Client: The target is an HdeA/HdeB family protein from Alphaproteobacteria, with this sequence: MHRRLVTAALLPLLLAAPAAAETLANDYPTEARAEYVFTCMTVNGQTQDMLRRCSCSIDTIASILPYDNFVSAETVLRMRIGGGERTALFRGSPTMQAVAADLRRAQAEAEMVCF

The starting nanobody is: EVQVVESGGGLVQPGGSLRLSCAASGFNFDEDDYFIGWYRQAPGNQHERVAIINIEGDTKYPDSVKGRFTISRDNAKNTGYLQMNSLKSEDTAVYYCAAFPSVVPGKKYWGQGTQVTVSS

Consultant: Every structure and outcome here is predicted, and none comes from measurement.

Client: Numbering sequentially along each chain, is this binder improved by F100L in CDR3?

Consultant: It appears so in the predictions, and this variant becomes the incumbent. Leucine rests against target E111, as phenylalanine did, so the smaller side chain may simply fit better. Binder N54 gains a hydrogen bond to the backbone of target R104, although CDR1 gives up some polar contacts.

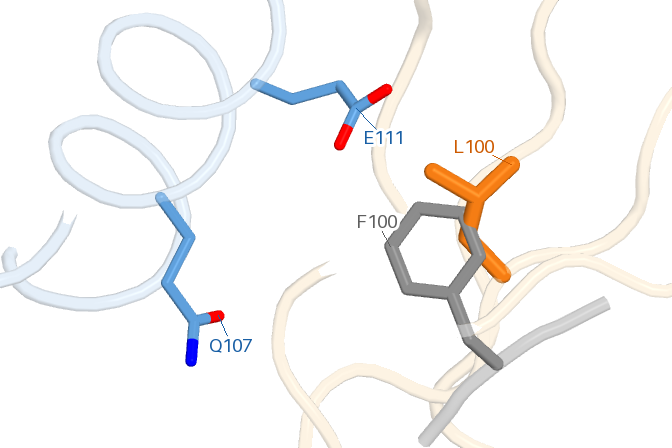
F100L beside target Q107 and E111, with the old side chain gray, the new one orange and target residues blue. Each close-up shows one of several predicted models, with close polar atoms joined by dashes; the text counts only contacts that most of the models share.

Client: Is E31A in CDR1, together with I52R in CDR2, bad news for binding?

Consultant: Yes, predicted binding is far worse. In the incumbent, I52 lies against target E111 and M112, and the backbone of binder E31 bonds to target R80. The variant cannot be placed reliably. Arginine may suit that snug site poorly, but neither substitution is tested alone.

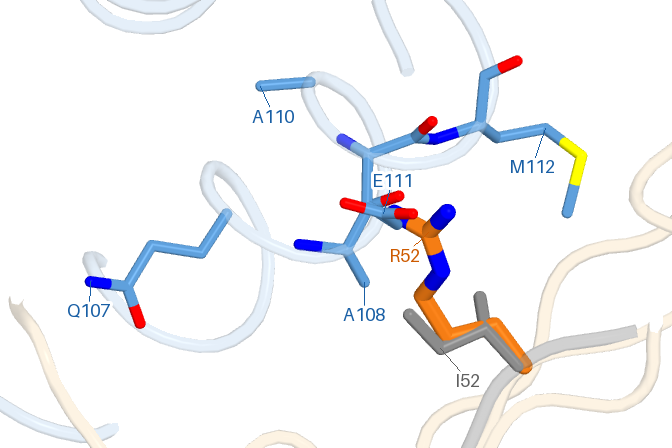
I52R laid onto the incumbent's pose, near target A108, E111 and M112.

Client: What is your verdict on E31W: a help, a hindrance, or neither?

Consultant: A large hindrance, as modelled. The backbone hydrogen bond to target R80 disappears, and tryptophan finds no lasting partner. Binder N54 also loses its hold on target R104, suggesting that the disturbance spreads beyond CDR1.

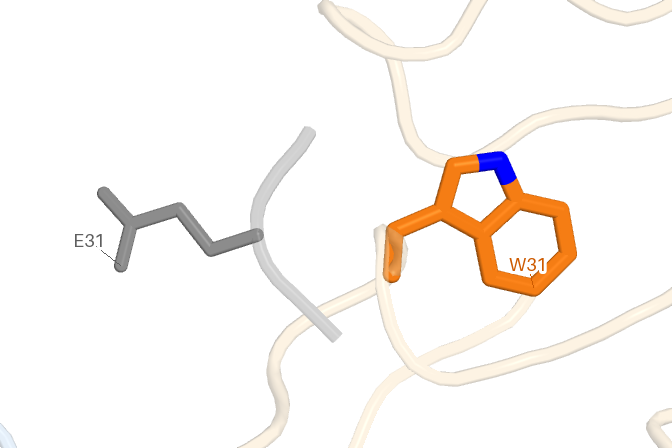
E31W, with the old binder laid onto the new pose and no target residue close enough to draw.

Client: Does L100Y improve the binder?

Consultant: It appears not; predicted binding worsens sharply. Tyrosine still meets target E111, but the hydrogen bond from binder Y39 to that glutamate is lost. Since leucine beats both phenylalanine and tyrosine, I infer that an aromatic ring crowds this spot.

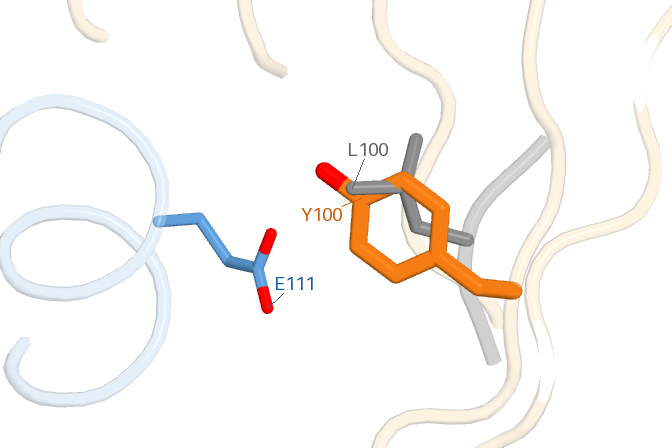
L100Y beside target E111.

Client: Is it bad news to combine F35Y in CDR1 with L100F?

Consultant: Yes, computed binding is worse. Y35 keeps the ring's contacts with target R104, Q107 and A108, and adds hydrogen bonds to Q107 and the R104 backbone. Binder position 100 stays against target E111, but reverting it undoes an earlier gain, so the effect of F35Y itself is unclear.

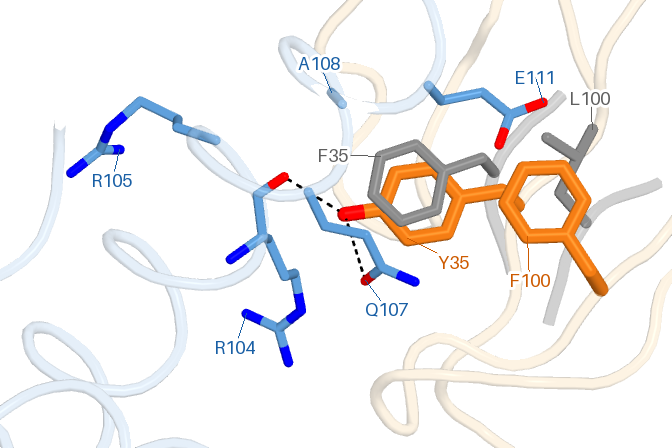
F35Y and L100F with target R104, Q107, A108 and E111.

Client: Do D58W in CDR2 and P105V in CDR3 together help, hinder, or do neither?

Consultant: They are predicted to hinder greatly. W58 touches target R105 and A108 but cannot keep aspartate's salt bridge to R105. V105 retains proline's contacts with target Y36 and C40, yet loses the backbone hydrogen bond to target N44. Either loss could matter.

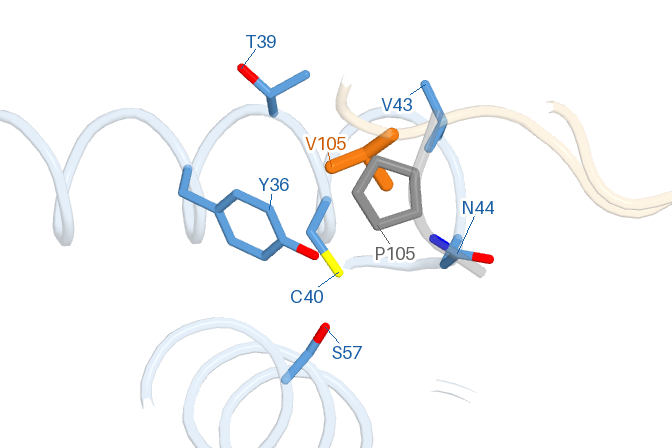
P105V among target Y36, T39, C40 and N44.

Client: Is the binder improved by D33F in CDR1 plus L100F?

Consultant: It appears not; modelled binding is much worse. In the incumbent, D33 forms a salt bridge with target R104 and L100 touches target E111. The variant has no dependable pose to inspect, though it removes that charge and restores the less favored ring at position 100.

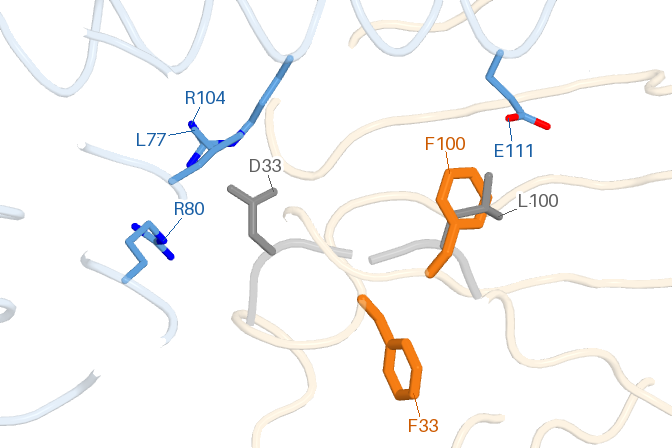
D33F and L100F laid onto the incumbent's pose, near target R80, R104 and E111.

Client: Would E56L in CDR2 be bad news?

Consultant: Yes, it weakens predicted binding. Leucine lies against target A101 and R104 just as glutamate does, but the salt bridge to R104 is gone. Nonpolar contact alone seems a poor replacement for the opposite charge beside this arginine.

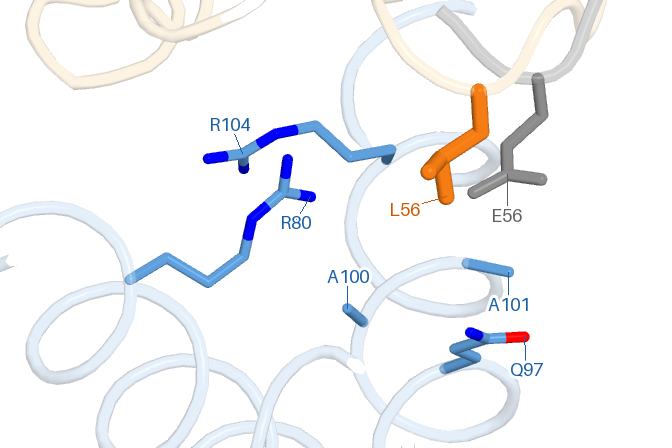
E56L near target A101 and R104.

Client: How do you judge K108Y in CDR3: help, hindrance, or neither?

Consultant: A severe hindrance in the predictions. Lysine makes a salt bridge with target E111, which neutral tyrosine cannot do. No trustworthy arrangement of the complex emerges, so I suspect that this charge pair helps anchor the binder.

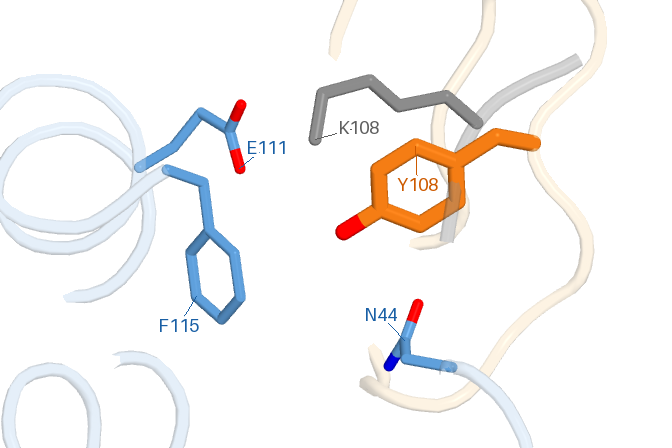
K108Y laid onto the incumbent's pose, near target N44, E111 and F115.

Client: Does G106R in CDR3 make a better binder?

Consultant: It appears not; computed binding declines. Glycine only grazes target N44, E111 and F115. Arginine reaches target Q107 and makes a backbone hydrogen bond to N44, but binder N54 and E56 each lose a contact with target R104. Accommodating the long side chain may shift the binder.

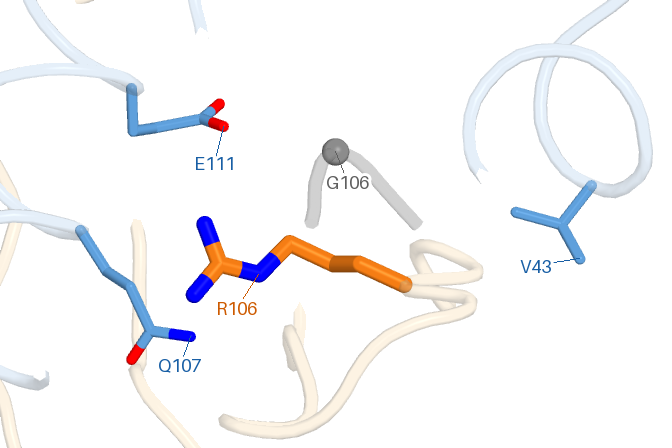
G106R near target V43, Q107 and E111, with the old binder laid onto the new pose.

Client: Are N28T in CDR1 and N54T in CDR2 bad news together?

Consultant: No, they are good news for predicted binding, and both join F100L in the incumbent. Position 28 has no stable target contact before or after. T54 stays against target R104 without asparagine's hydrogen bond to its backbone, while binder I52 gains contact with target A108. Compact threonine may let CDR2 settle closer, though this pair cannot assign the credit.

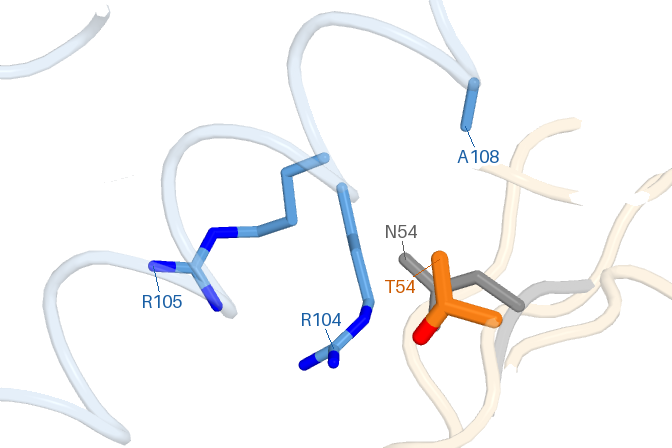
N54T beside target R104, R105 and A108.

Client: Your verdict on P105Y?

Consultant: A major hindrance, as computed. Proline sits on target Y36 and C40, with a backbone hydrogen bond to N44. Tyrosine abandons all three and bonds to target E74 and R78 instead. The loop probably rearranges because it loses proline's rigidity or cannot house the larger ring.

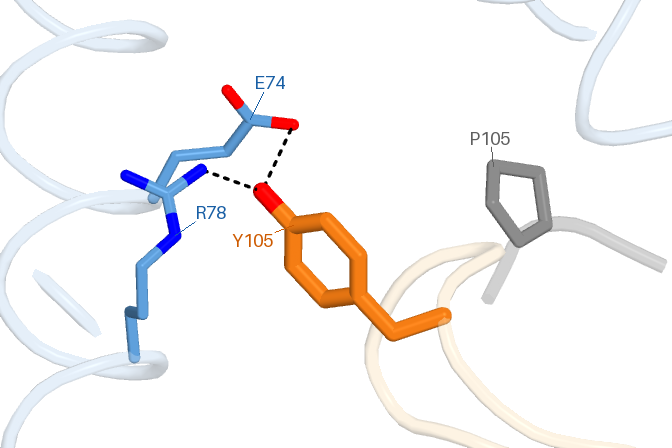
P105Y with target E74 and R78, the old binder laid onto the new pose.

Client: Is the binder improved by E56I along with S102Q in CDR3?

Consultant: It appears not; predicted binding falls steeply. Q102 keeps serine's backbone hydrogen bond to target Q107 and adds side-chain bonds to target R104 and Q107. I56, however, loses both packing and salt bridge with R104. That echoes E56L, although glutamine may share the blame.

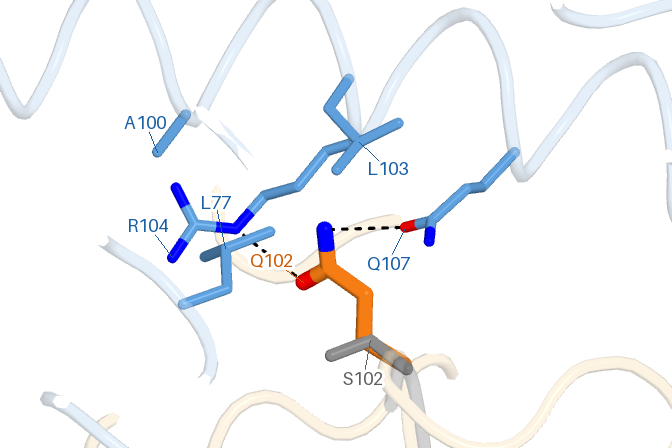
S102Q among target L77, R104 and Q107.

Client: Is V104L in CDR3 bad news for binding?

Consultant: No, it is good news in the predictions, and the incumbent takes it on. Valine rests on target V43, whereas leucine only brushes it. Elsewhere, binder D30 gains a backbone hydrogen bond to target R80, and binder D33 loses its packing against target R104. These contacts do not clearly explain the gain.

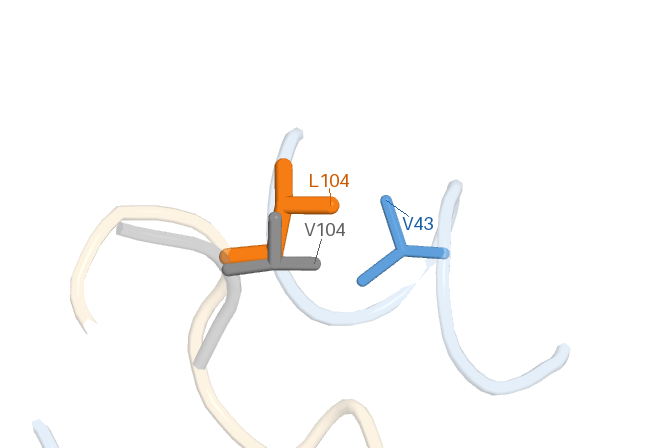
V104L beside target V43.

Client: Is I52L a help, a hindrance, or neither?

Consultant: A hindrance to modelled binding. Both isomers touch target A108, E111 and M112, but with leucine, binder P62 loses contact with M112. Isoleucine's branching near the backbone may fit this patch better.

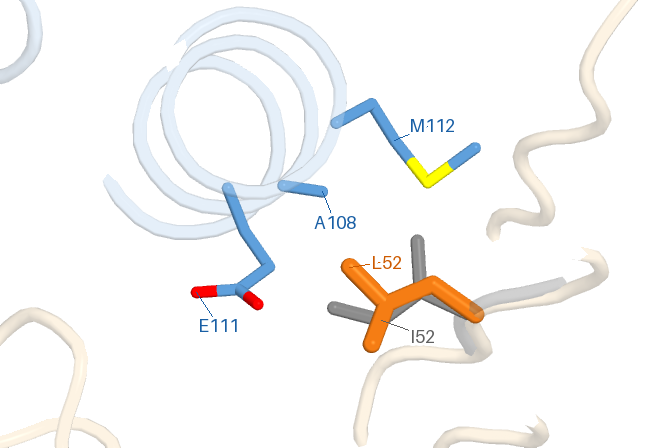
I52L against target A108, E111 and M112.

Client: Does the reversal T54N improve the binder?

Consultant: It appears not; predicted binding worsens. Asparagine regains its hydrogen bond to the backbone of target R104 but loses threonine's packing there, and binder I52 parts from target A108. This isolates position 54: threonine contributes in its own right, apparently because close fit outweighs that bond.

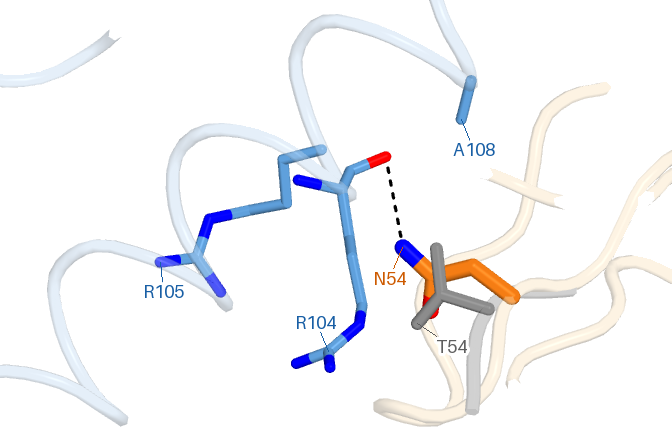
T54N beside target R104, R105 and A108.

Client: Is S102M with P105E bad news?

Consultant: Yes, very bad news for computed binding. M102 adds contacts with target L77, L103, R104 and Q107. E105 trades proline's hold on target Y36, C40 and N44 for contact with T39 and a salt bridge to R78. As with P105Y, CDR3 seems displaced, though the two substitutions cannot be separated.

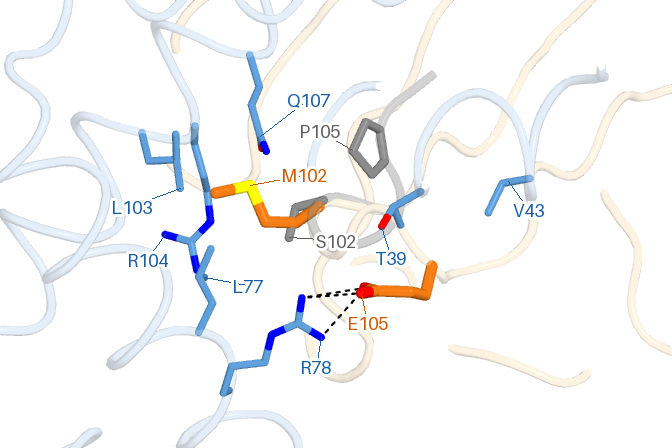
S102M and P105E near target T39, L77, R78 and Q107, with the old binder laid onto the new pose.

Client: And your verdict on S102N alone?

Consultant: A predicted hindrance. Asparagine bonds to target Q107 through its side chain, replacing serine's backbone bond, and binder V103 loses contact with target L77. Every variant with a larger residue here fares worse, which suggests that small serine seats the loop best.

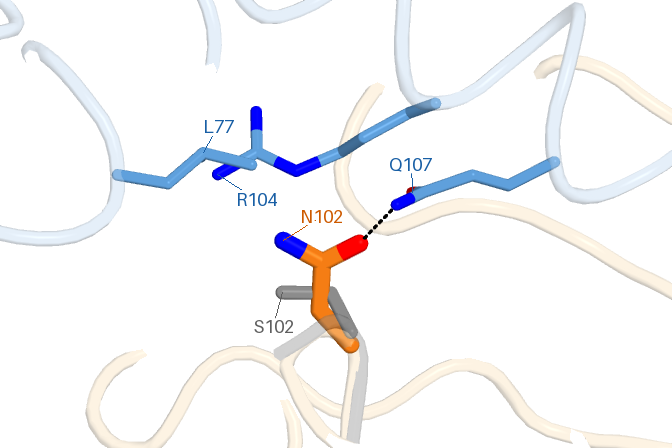
S102N near target L77, R104 and Q107.

Client: Is the binder improved by D33V?

Consultant: It appears not; modelled binding is far weaker. Aspartate lies against target R80 and pairs with target R104, while valine holds neither. Binder D32 takes up salt bridges to both arginines, but binder P105 and K107 lose their backbone bonds to target N44. The charge's exact position seems to matter.

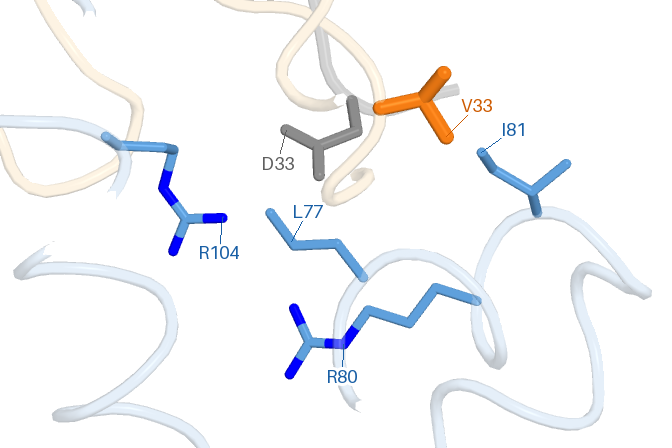
D33V near target R80 and R104.

Client: Which design is best overall?

Consultant: The incumbent carrying N28T, N54T, F100L and V104L. It is predicted to bind far better than the starting nanobody, with a confidently modelled interface. Its sequence is: EVQVVESGGGLVQPGGSLRLSCAASGFTFDEDDYFIGWYRQAPGNQHERVAIITIEGDTKYPDSVKGRFTISRDNAKNTGYLQMNSLKSEDTAVYYCAALPSVLPGKKYWGQGTQVTVSS

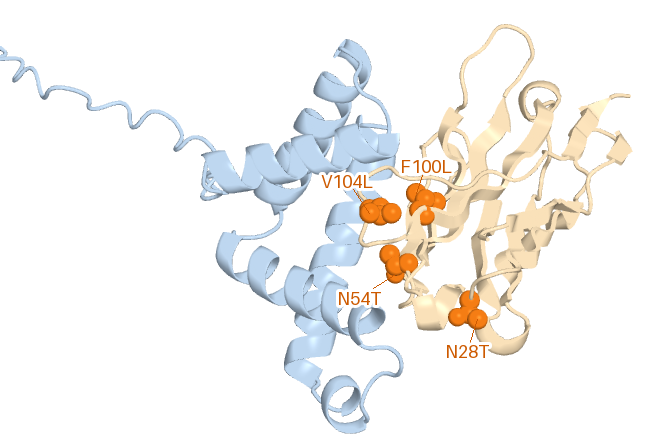
The whole final complex, with the target pale blue, the binder pale orange and side chains that differ from the start as orange spheres.

Client: What does this target want from a binder?

Consultant: The predictions favor well-placed charges across a mostly helical site. Acidic binder residues D30, D33, E56 and D58 meet the target's R80, R104 and R105, while binder K108 and K60 pair with target E111 and E109, respectively. Single substitutions support the charges at binder positions 33, 56 and 108 most directly.

Between those charges, they favor closely fitting side chains on the binder: isoleucine at 52, threonine at 54 and leucine at 100. Binder F35 covers target R104, Q107 and A108, while framework residues Y39, R49 and P62 engage the patch formed by target E111, M112 and F115. In CDR3, they favor leucine at 104, small residues at 102 and 106, and proline at 105, with the loop's backbone bonding to target Q107 and N44.

They disfavor replacing the salt bridges with uncharged side chains, aromatic rings at binder position 100, tryptophan at 31, and extra bulk at 102, 105 or 106. New hydrogen bonds alone are a poor guide here, since several variants gain them, lose existing contacts and are predicted to bind worse.